The target is a bacterial CENP-V/GFA domain-containing protein: MTCSASCLCGAVTITFAEAPKETGACHCSMCRKWTGGIYLAIPCAAGQATVTGEDNIGTYPSSDWAERTFCKTCGSSLFYRLTAPGPHQGDMFIGMGLLDDPNGVKLTEEVFVDEKPDGYAFAGNTKKMTGAEVFAQFAPGDATGA

The starting design is a 91-residue minibinder: GEKRRLAREIKKEYEAVMKNVETDPKAAKENFNRMYAIANEILAGMEPSPRVENMRKAADYLYSKYDAASVKGKQSLAAMMFMMAGRNLQQ

Here is the predicted structure of the unmutated complex.
Amino acid sequence: MTCSASCLCGAVTITFAEAPKETGACHCSMCRKWTGGIYLAIPCAAGQATVTGEDNIGTYPSSDWAERTFCKTCGSSLFYRLTAPGPHQGDMFIGMGLLDDPNGVKLTEEVFVDEKPDGYAFAGNTKKMTGAEVFAQFAPGDATGA
Amino acid sequence: GEKRRLAREIKKEYEAVMKNVETDPKAAKENFNRMYAIANEILAGMEPSPRVENMRKAADYLYSKYDAASVKGKQSLAAMMFMMAGRNLQQ
């Protein structure tokens, strides 16, 4: 099932409205501490994923604008979710490693590369952005409809 | 402390932008002006580095795009300013 994800123990499941095709790596310090590694995320606009097993989800309000979640039973990091009011409220960044079949998902982007530890790198080509570039990238064209 | 005050202040101004941007654009601009000032205050309090300078340039860029942006664009710019500034407080 290419459109489904689950935590290690299966108590939490996530179903995507559309099969994900791309993933991005976040090198920021919060994602590193939350997961113990590199967070490979699938961006998912609010309403584009259905989560079940919510009683088994622990939530940490990692900032004033977002929360990071985990399975209370097995500890799997699940998703980052924007909580601040505005056009992005409810958008999720779901762990790519949770996909039941992760094949066909291409790593295309790396963000917060200025916070990446120096001991590793991904092979291949990605679009790389520092934290500052990430924030500047979202300067609007109205065409985003965001 | 001072970090908690700055976090509360920028959050307050961000929420005010979201409240005002459609119905009182003049007030929303004043709220965004204060967000920009708070972001600069946060960055000025950090040890100088290329990373901090790049964040300051990102703040300037976001600020420069506000007036011409649509309502949704203004909301996104305010969200980016809020997240950029708040993240630097957590560092």

The site includes a target helix bearing Gly131, Ala132, Phe135 and Phe138, with further nonpolar surface at Met30, Trp65, Pro85 and Pro87. Target Asp64, Asp114 and Glu115 add negative charge. The binder faces this site with helices 1, 3 and 4.

Every structure and binding outcome here comes from computation, not measurement. Edits always refer to binder residues and are made on the parent, the best design so far.

## Design 1

Problem: Gly86, in binder helix 4, grazes target Trp65. Rank p.Gly86Asp against the parent: which is predicted to bind more strongly?

Solution: The parent, by a wide margin. Asp86 hydrogen-bonds to target Ser63 but lies near target Asp64, and binder Arg87 loses its packing against target Trp65. Repulsion between the aspartates probably outweighs the new bond.

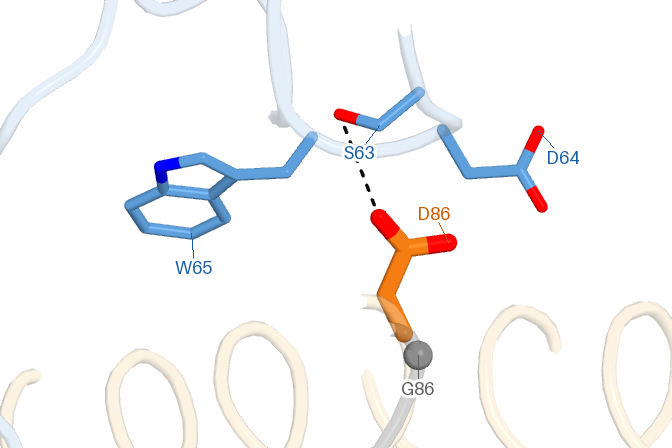
p.Gly86Asp beside target Ser63, Asp64 and Trp65, with the old residue gray, the new one orange and the target blue. In every panel, a dashed line is a polar contact in that particular model; only those that persist from model to model count as bonds in the text.

## Design 2

Problem: In helix 4, Ser76 skims target Pro87, His88, Phe138 and Ala146, while Phe82 rests on target Asp64 and Trp65. True or false: p.Ser76Ala/p.Phe82Leu would favor binding.

Solution: False; it is predicted to disfavor binding strongly. The variant cannot be placed reliably on the target. Losing the aromatic ring beside target Trp65 is a plausible cause, but neither edit is tested alone.

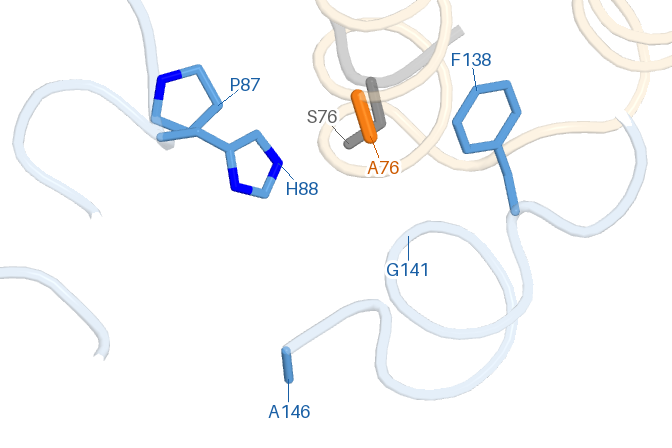
p.Ser76Ala near target Pro87, His88 and Phe138.

## Design 3

Problem: Met55, in helix 3, lies against target Gly131, Ala132 and Phe135; Leu77, in helix 4, has no consistent contact. Say we introduce p.Met55Tyr/p.Leu77Val. Gain, loss or no real change?

Solution: A large predicted gain, and this becomes the parent. Tyr55 covers the same residues, Val77 meets target Ala139, and binder Arg51 adds packing against target Glu115. A flat ring may suit the surface left open by glycine and alanine, and valine may let helix 4 settle closer; the credit belongs to the pair.

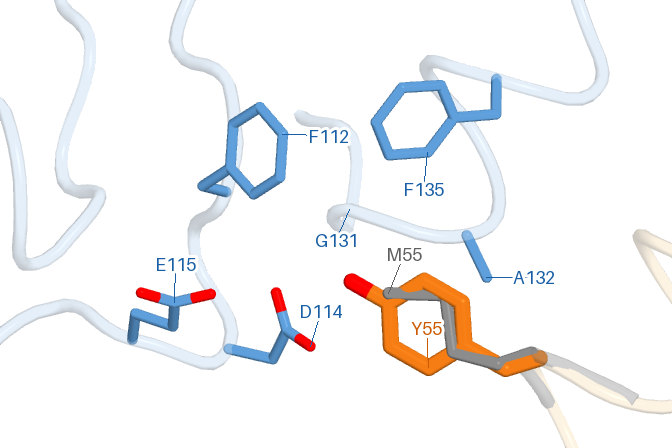
p.Met55Tyr with target Gly131, Ala132 and Phe135.

## Design 4

Problem: Binder Tyr55 covers target Gly131, Ala132 and Phe135, and binder Val77 touches target Ala139. Which way does affinity move with p.Tyr55Asp/p.Val77Asn?

Solution: Sharply downward in the prediction, with no trustworthy bound arrangement. Both edits put short polar groups against nonpolar surface, where they would probably shed water without finding new partners.

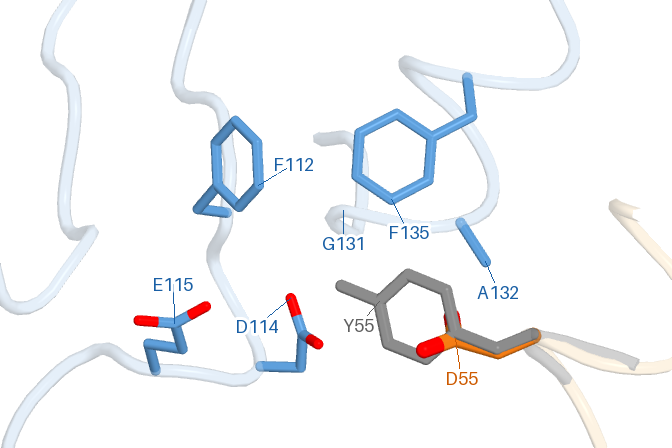
p.Tyr55Asp among target Asp114, Glu115, Ala132 and Phe135.

## Design 5

Problem: Gln75, in helix 4, leans on target Pro87. Would the p.Gln75Leu variant bind less well than the parent?

Solution: Yes, it is predicted to bind far less well. Its position on the target is uncertain, so contacts cannot explain why. Glutamine's shape or polar tip may matter here.

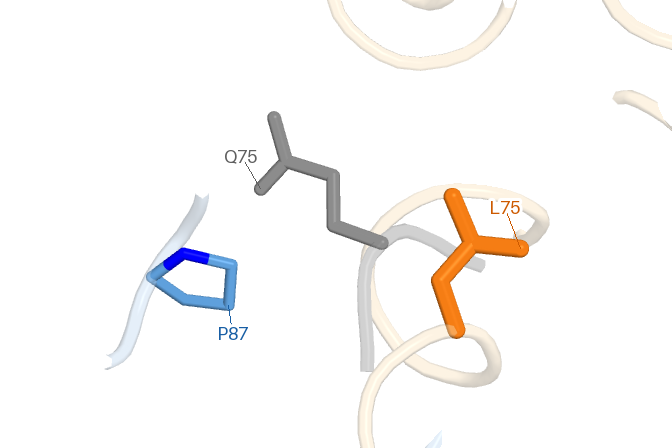
p.Gln75Leu beside target Pro87, with the variant laid onto the parent's pose.

## Design 6

Problem: Gln91, the binder's terminal residue, brushes target Glu115. What is your verdict on p.Gln91Arg: help, hindrance or neither?

Solution: Neither, really, for predicted binding, so the parent stays. Arg91 forms a salt bridge with target Glu115 while binder Arg51 loses its own, which may amount to an even trade.

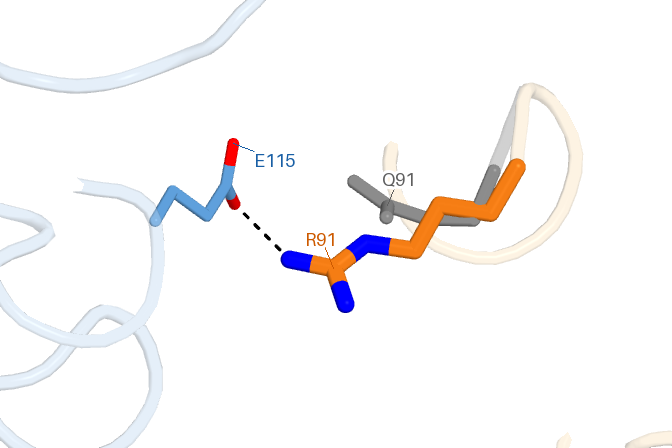
p.Gln91Arg next to target Glu115.

## Design 7

Problem: Ala58, in helix 3, touches target Ala132. Arg87, in helix 4, lies against target Met30, Trp65, Phe112 and Phe135 and pairs with Glu115. Rank p.Ala58Leu/p.Arg87Met against the parent: which binds more strongly?

Solution: Neither; the predictions look equivalent. Leu58 extends to target Phe135 and Ala136, while Met87 keeps the nonpolar contacts without the salt bridge. Either the extra packing offsets that loss or neither change matters much.

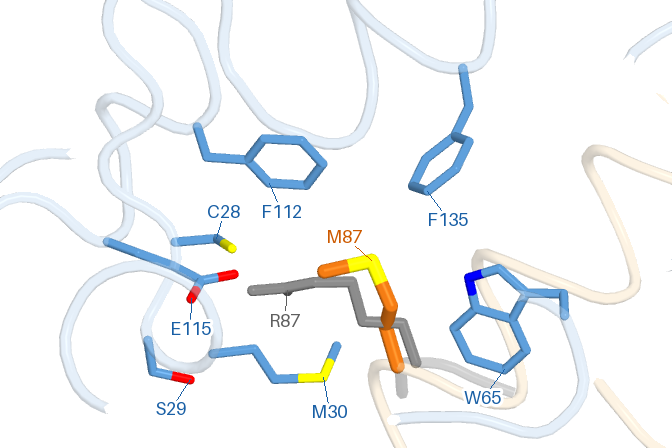
p.Arg87Met among target Met30, Trp65, Phe112, Glu115 and Phe135.

## Design 8

Problem: Tyr14, in helix 1, rests on target Pro85 and hydrogen-bonds to its backbone; Leu62, in helix 3, contacts target Ala139. True or false: p.Tyr14His/p.Leu62Gln would favor binding.

Solution: False; computed binding is far weaker. Neither new residue holds a steady contact, the binder shifts, and other packing is lost, including binder Lys11 against target Asp64. One or both original residues probably anchor the binder's orientation.

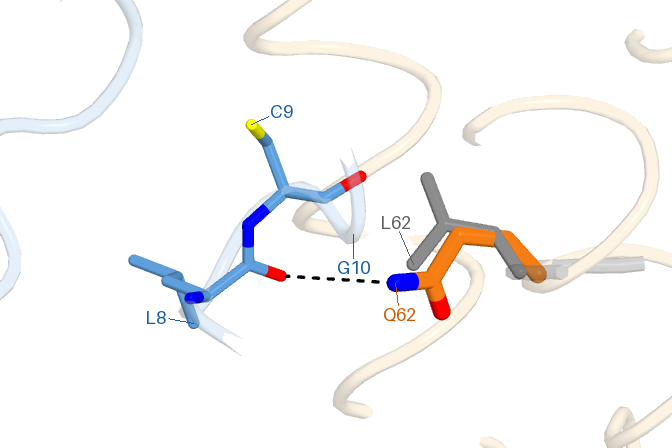
p.Leu62Gln with target Leu8, Cys9 and Gly10, the parent laid onto the variant's pose.

## Design 9

Problem: Glu15, in helix 1, grazes target Pro85. Binder Arg87 sits in the pocket of target Met30, Trp65, Phe112 and Phe135, paired with Glu115. Say we build p.Glu15Leu/p.Arg87Tyr. Gain, loss or no real change?

Solution: A predicted gain, and both edits are carried forward. Leu15 takes over binder Met18's contact with target Pro85. Tyr87 keeps the pocket contacts and hydrogen-bonds to target Glu115. Leucine plausibly suits the proline ring, and tyrosine an aromatic pocket with an acidic rim, though their effects are not separated.

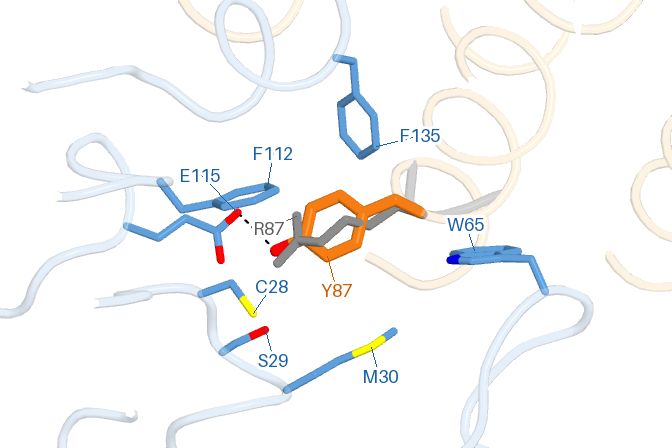
p.Arg87Tyr with target Met30, Trp65, Phe112, Glu115 and Phe135.

## Design 10

Problem: In helix 4, Met80 presses against target Phe135 and Phe138, and Gly86 skims target Trp65. Which way does affinity move with p.Met80Asn/p.Gly86Ile?

Solution: Downward, as modelled. Asn80 hydrogen-bonds to the backbone of target Phe135 and Gln137 but leaves Phe138. Ile86 meets target Trp65, while binder Lys11 loses target Asp64. An amide beside aromatic rings, crowding at position 86, or both could be responsible.

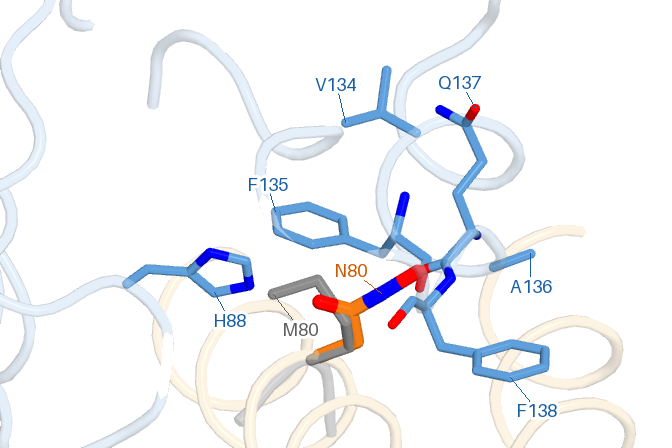
p.Met80Asn near target Phe135, Gln137 and Phe138.

## Design 11

Problem: The parent's Met80 still contacts target Phe135 and Phe138. Would the p.Met80Gly variant bind less well?

Solution: No, it is predicted to bind better, and it becomes the parent. Gly80 hardly reaches either ring, but binder Met83 gains target Phe138, binder Leu62 gains target Ala139, and binder Met18 regains target Pro85. Removing bulk probably lets the surrounding surface fit more closely, even though binder Arg51 loses its salt bridge to target Glu115.

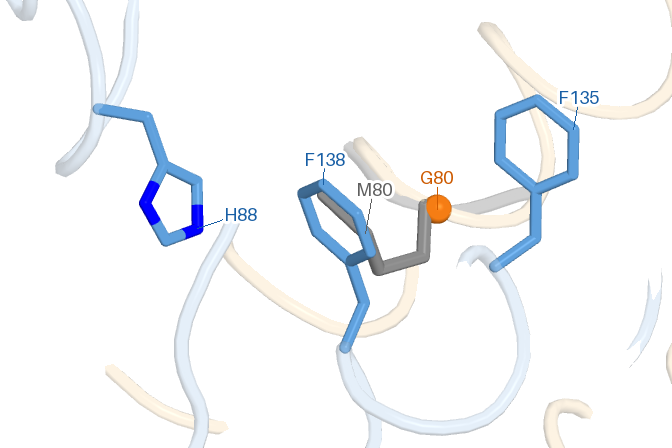
p.Met80Gly beside target His88, Phe135 and Phe138.

## Design 12

Problem: Ala16, in helix 1, has no lasting target contact. Arg51, in helix 3, forms a salt bridge with target Asp114 and hydrogen-bonds to its backbone. Is p.Ala16Lys/p.Arg51Glu a help, a hindrance or neither?

Solution: Neither; predicted binding is about the same. Lys16 makes no steady contact, and Glu51 only brushes target Asp114. The lost salt bridge seems to contribute little, perhaps because water competes for its charges.

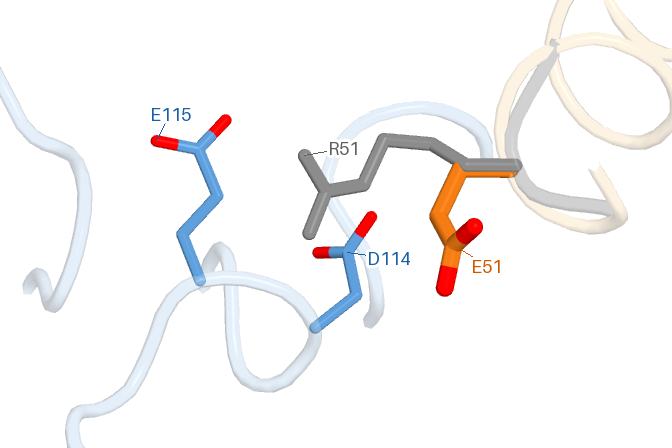
p.Arg51Glu near target Asp114 and Glu115.

## Design 13

Problem: Binder Tyr87 contacts target Cys28, Met30, Trp65, Phe112 and Phe135 and hydrogen-bonds to Glu115. Rank p.Tyr87Trp against the parent: which binds more strongly?

Solution: Neither; they look equivalent in the prediction, and tyrosine stays. Trp87 loses target Trp65 but keeps the other contacts and the hydrogen bond. Both side chains combine a ring with a hydrogen-bond donor, which may explain the tie.

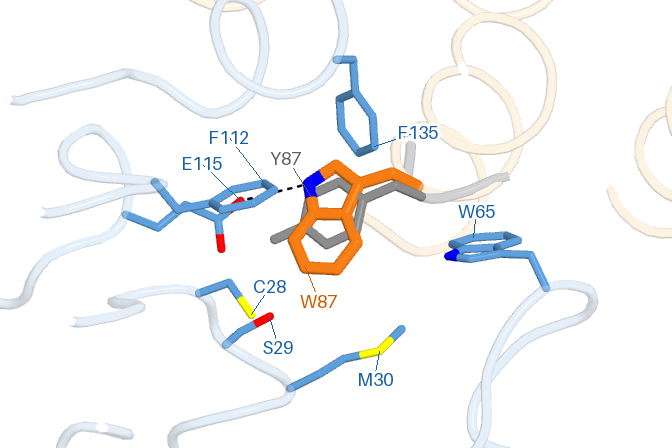
p.Tyr87Trp among target Cys28, Met30, Trp65, Phe112, Glu115 and Phe135.

## Design 14

Problem: Ala7, in helix 1, just reaches target Asp64. Gln90, in helix 4, touches target Met30 and hydrogen-bonds to the backbone of target Ser62. True or false: p.Ala7Lys/p.Gln90Leu would favor binding.

Solution: False; predicted binding is essentially unaffected. Lys7 lies against target Asp64, and Leu90 keeps target Met30 but gives up the hydrogen bond. These changes may be minor or may cancel.

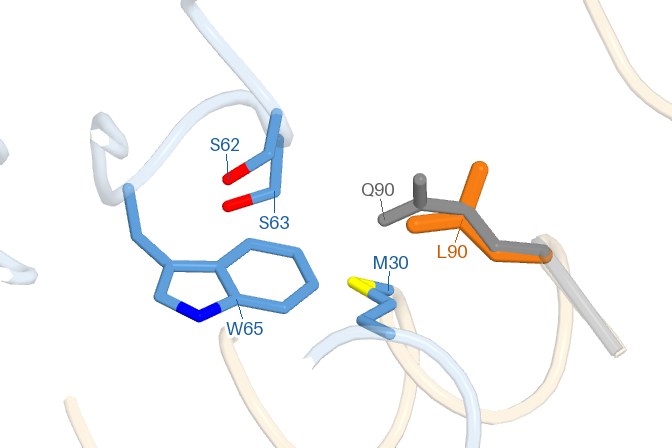
p.Gln90Leu with target Met30, Ser62, Ser63 and Trp65.

## Design 15

Problem: Binder Arg51 engages both the charge and the backbone of target Asp114. Say we introduce p.Arg51Met. Gain, loss or no real change?

Solution: No real change in computed binding. Met51 simply rests against target Asp114, and binder Gln90 loses target Met30. This single edit suggests that position 51 does not need a positive charge.

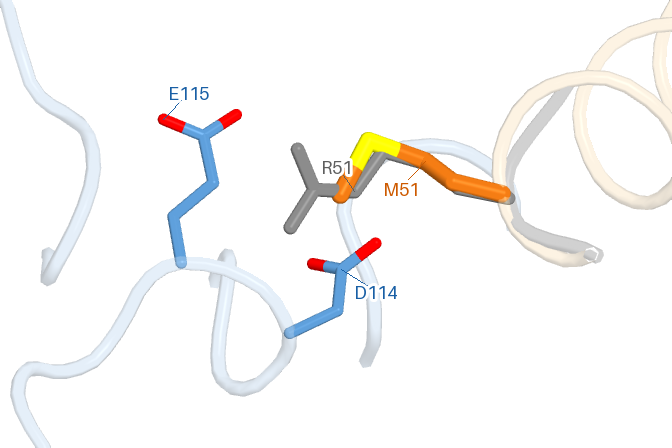
p.Arg51Met beside target Asp114 and Glu115.

## Design 16

Problem: Binder Tyr55 covers target Gly131, Ala132 and Phe135, and binder Gln90 meets target Met30 and Ser62. Which way does affinity move with p.Tyr55Arg/p.Gln90Phe?

Solution: Predicted affinity moves downward. Arg55 forms salt bridges with target Asp114 and Glu115 and keeps Ala132, but leaves Gly131 and Phe135. Phe90 touches target Met30 without the hydrogen bond to Ser62. Since Design 14 tolerates losing that bond, reduced packing at position 55 seems the likelier cause, though the bulk of Phe90 could contribute.

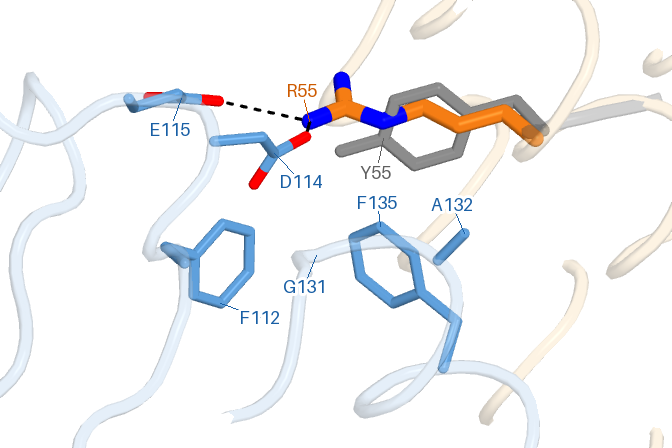
p.Tyr55Arg among target Asp114, Glu115, Gly131, Ala132 and Phe135.

## What the predictions favor

The overall best is Design 11, which carries p.Glu15Leu/p.Met55Tyr/p.Leu77Val/p.Met80Gly/p.Arg87Tyr. It has a confidently modelled interface and is predicted to bind far better than the start.

Its sequence is: GEKRRLAREIKKEYLAVMKNVETDPKAAKENFNRMYAIANEILAGMEPSPRVENYRKAADYLYSKYDAASVKGKQSVAAGMFMMAGYNLQQ

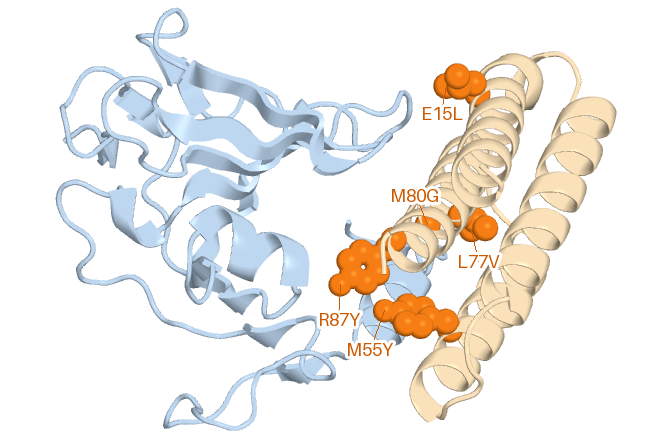
The whole complex, with the target pale blue, the binder pale orange and side chains that differ from the start as orange spheres.

The predictions favor close nonpolar packing along the target helix around Phe135. The binder supplies it with aromatic Tyr55, compact Val77, and Leu62, Met83 and Met84, while glycine at position 80 appears to make room. At binder position 87, tyrosine or tryptophan fills the pocket and hydrogen-bonds to target Glu115. On the target's loops, binder Tyr14 and Leu15 cover target Pro85, binder Gln75 meets target Pro87, and binder Phe82 rests on target Trp65. Many of these preferences come from paired edits or contacts alone; those for Gln75, Gly80, and glycine over aspartate at position 86 come from single edits.

The predictions disfavor an acid beside target Asp64, leucine at binder position 75, and designs that swap the packing residues at binder positions 14, 55, 62 and 77 for more polar ones. Salt bridges from binder positions 51 and 91 make little predicted difference, so a close fit to the nonpolar surface appears to matter more than added charge pairs.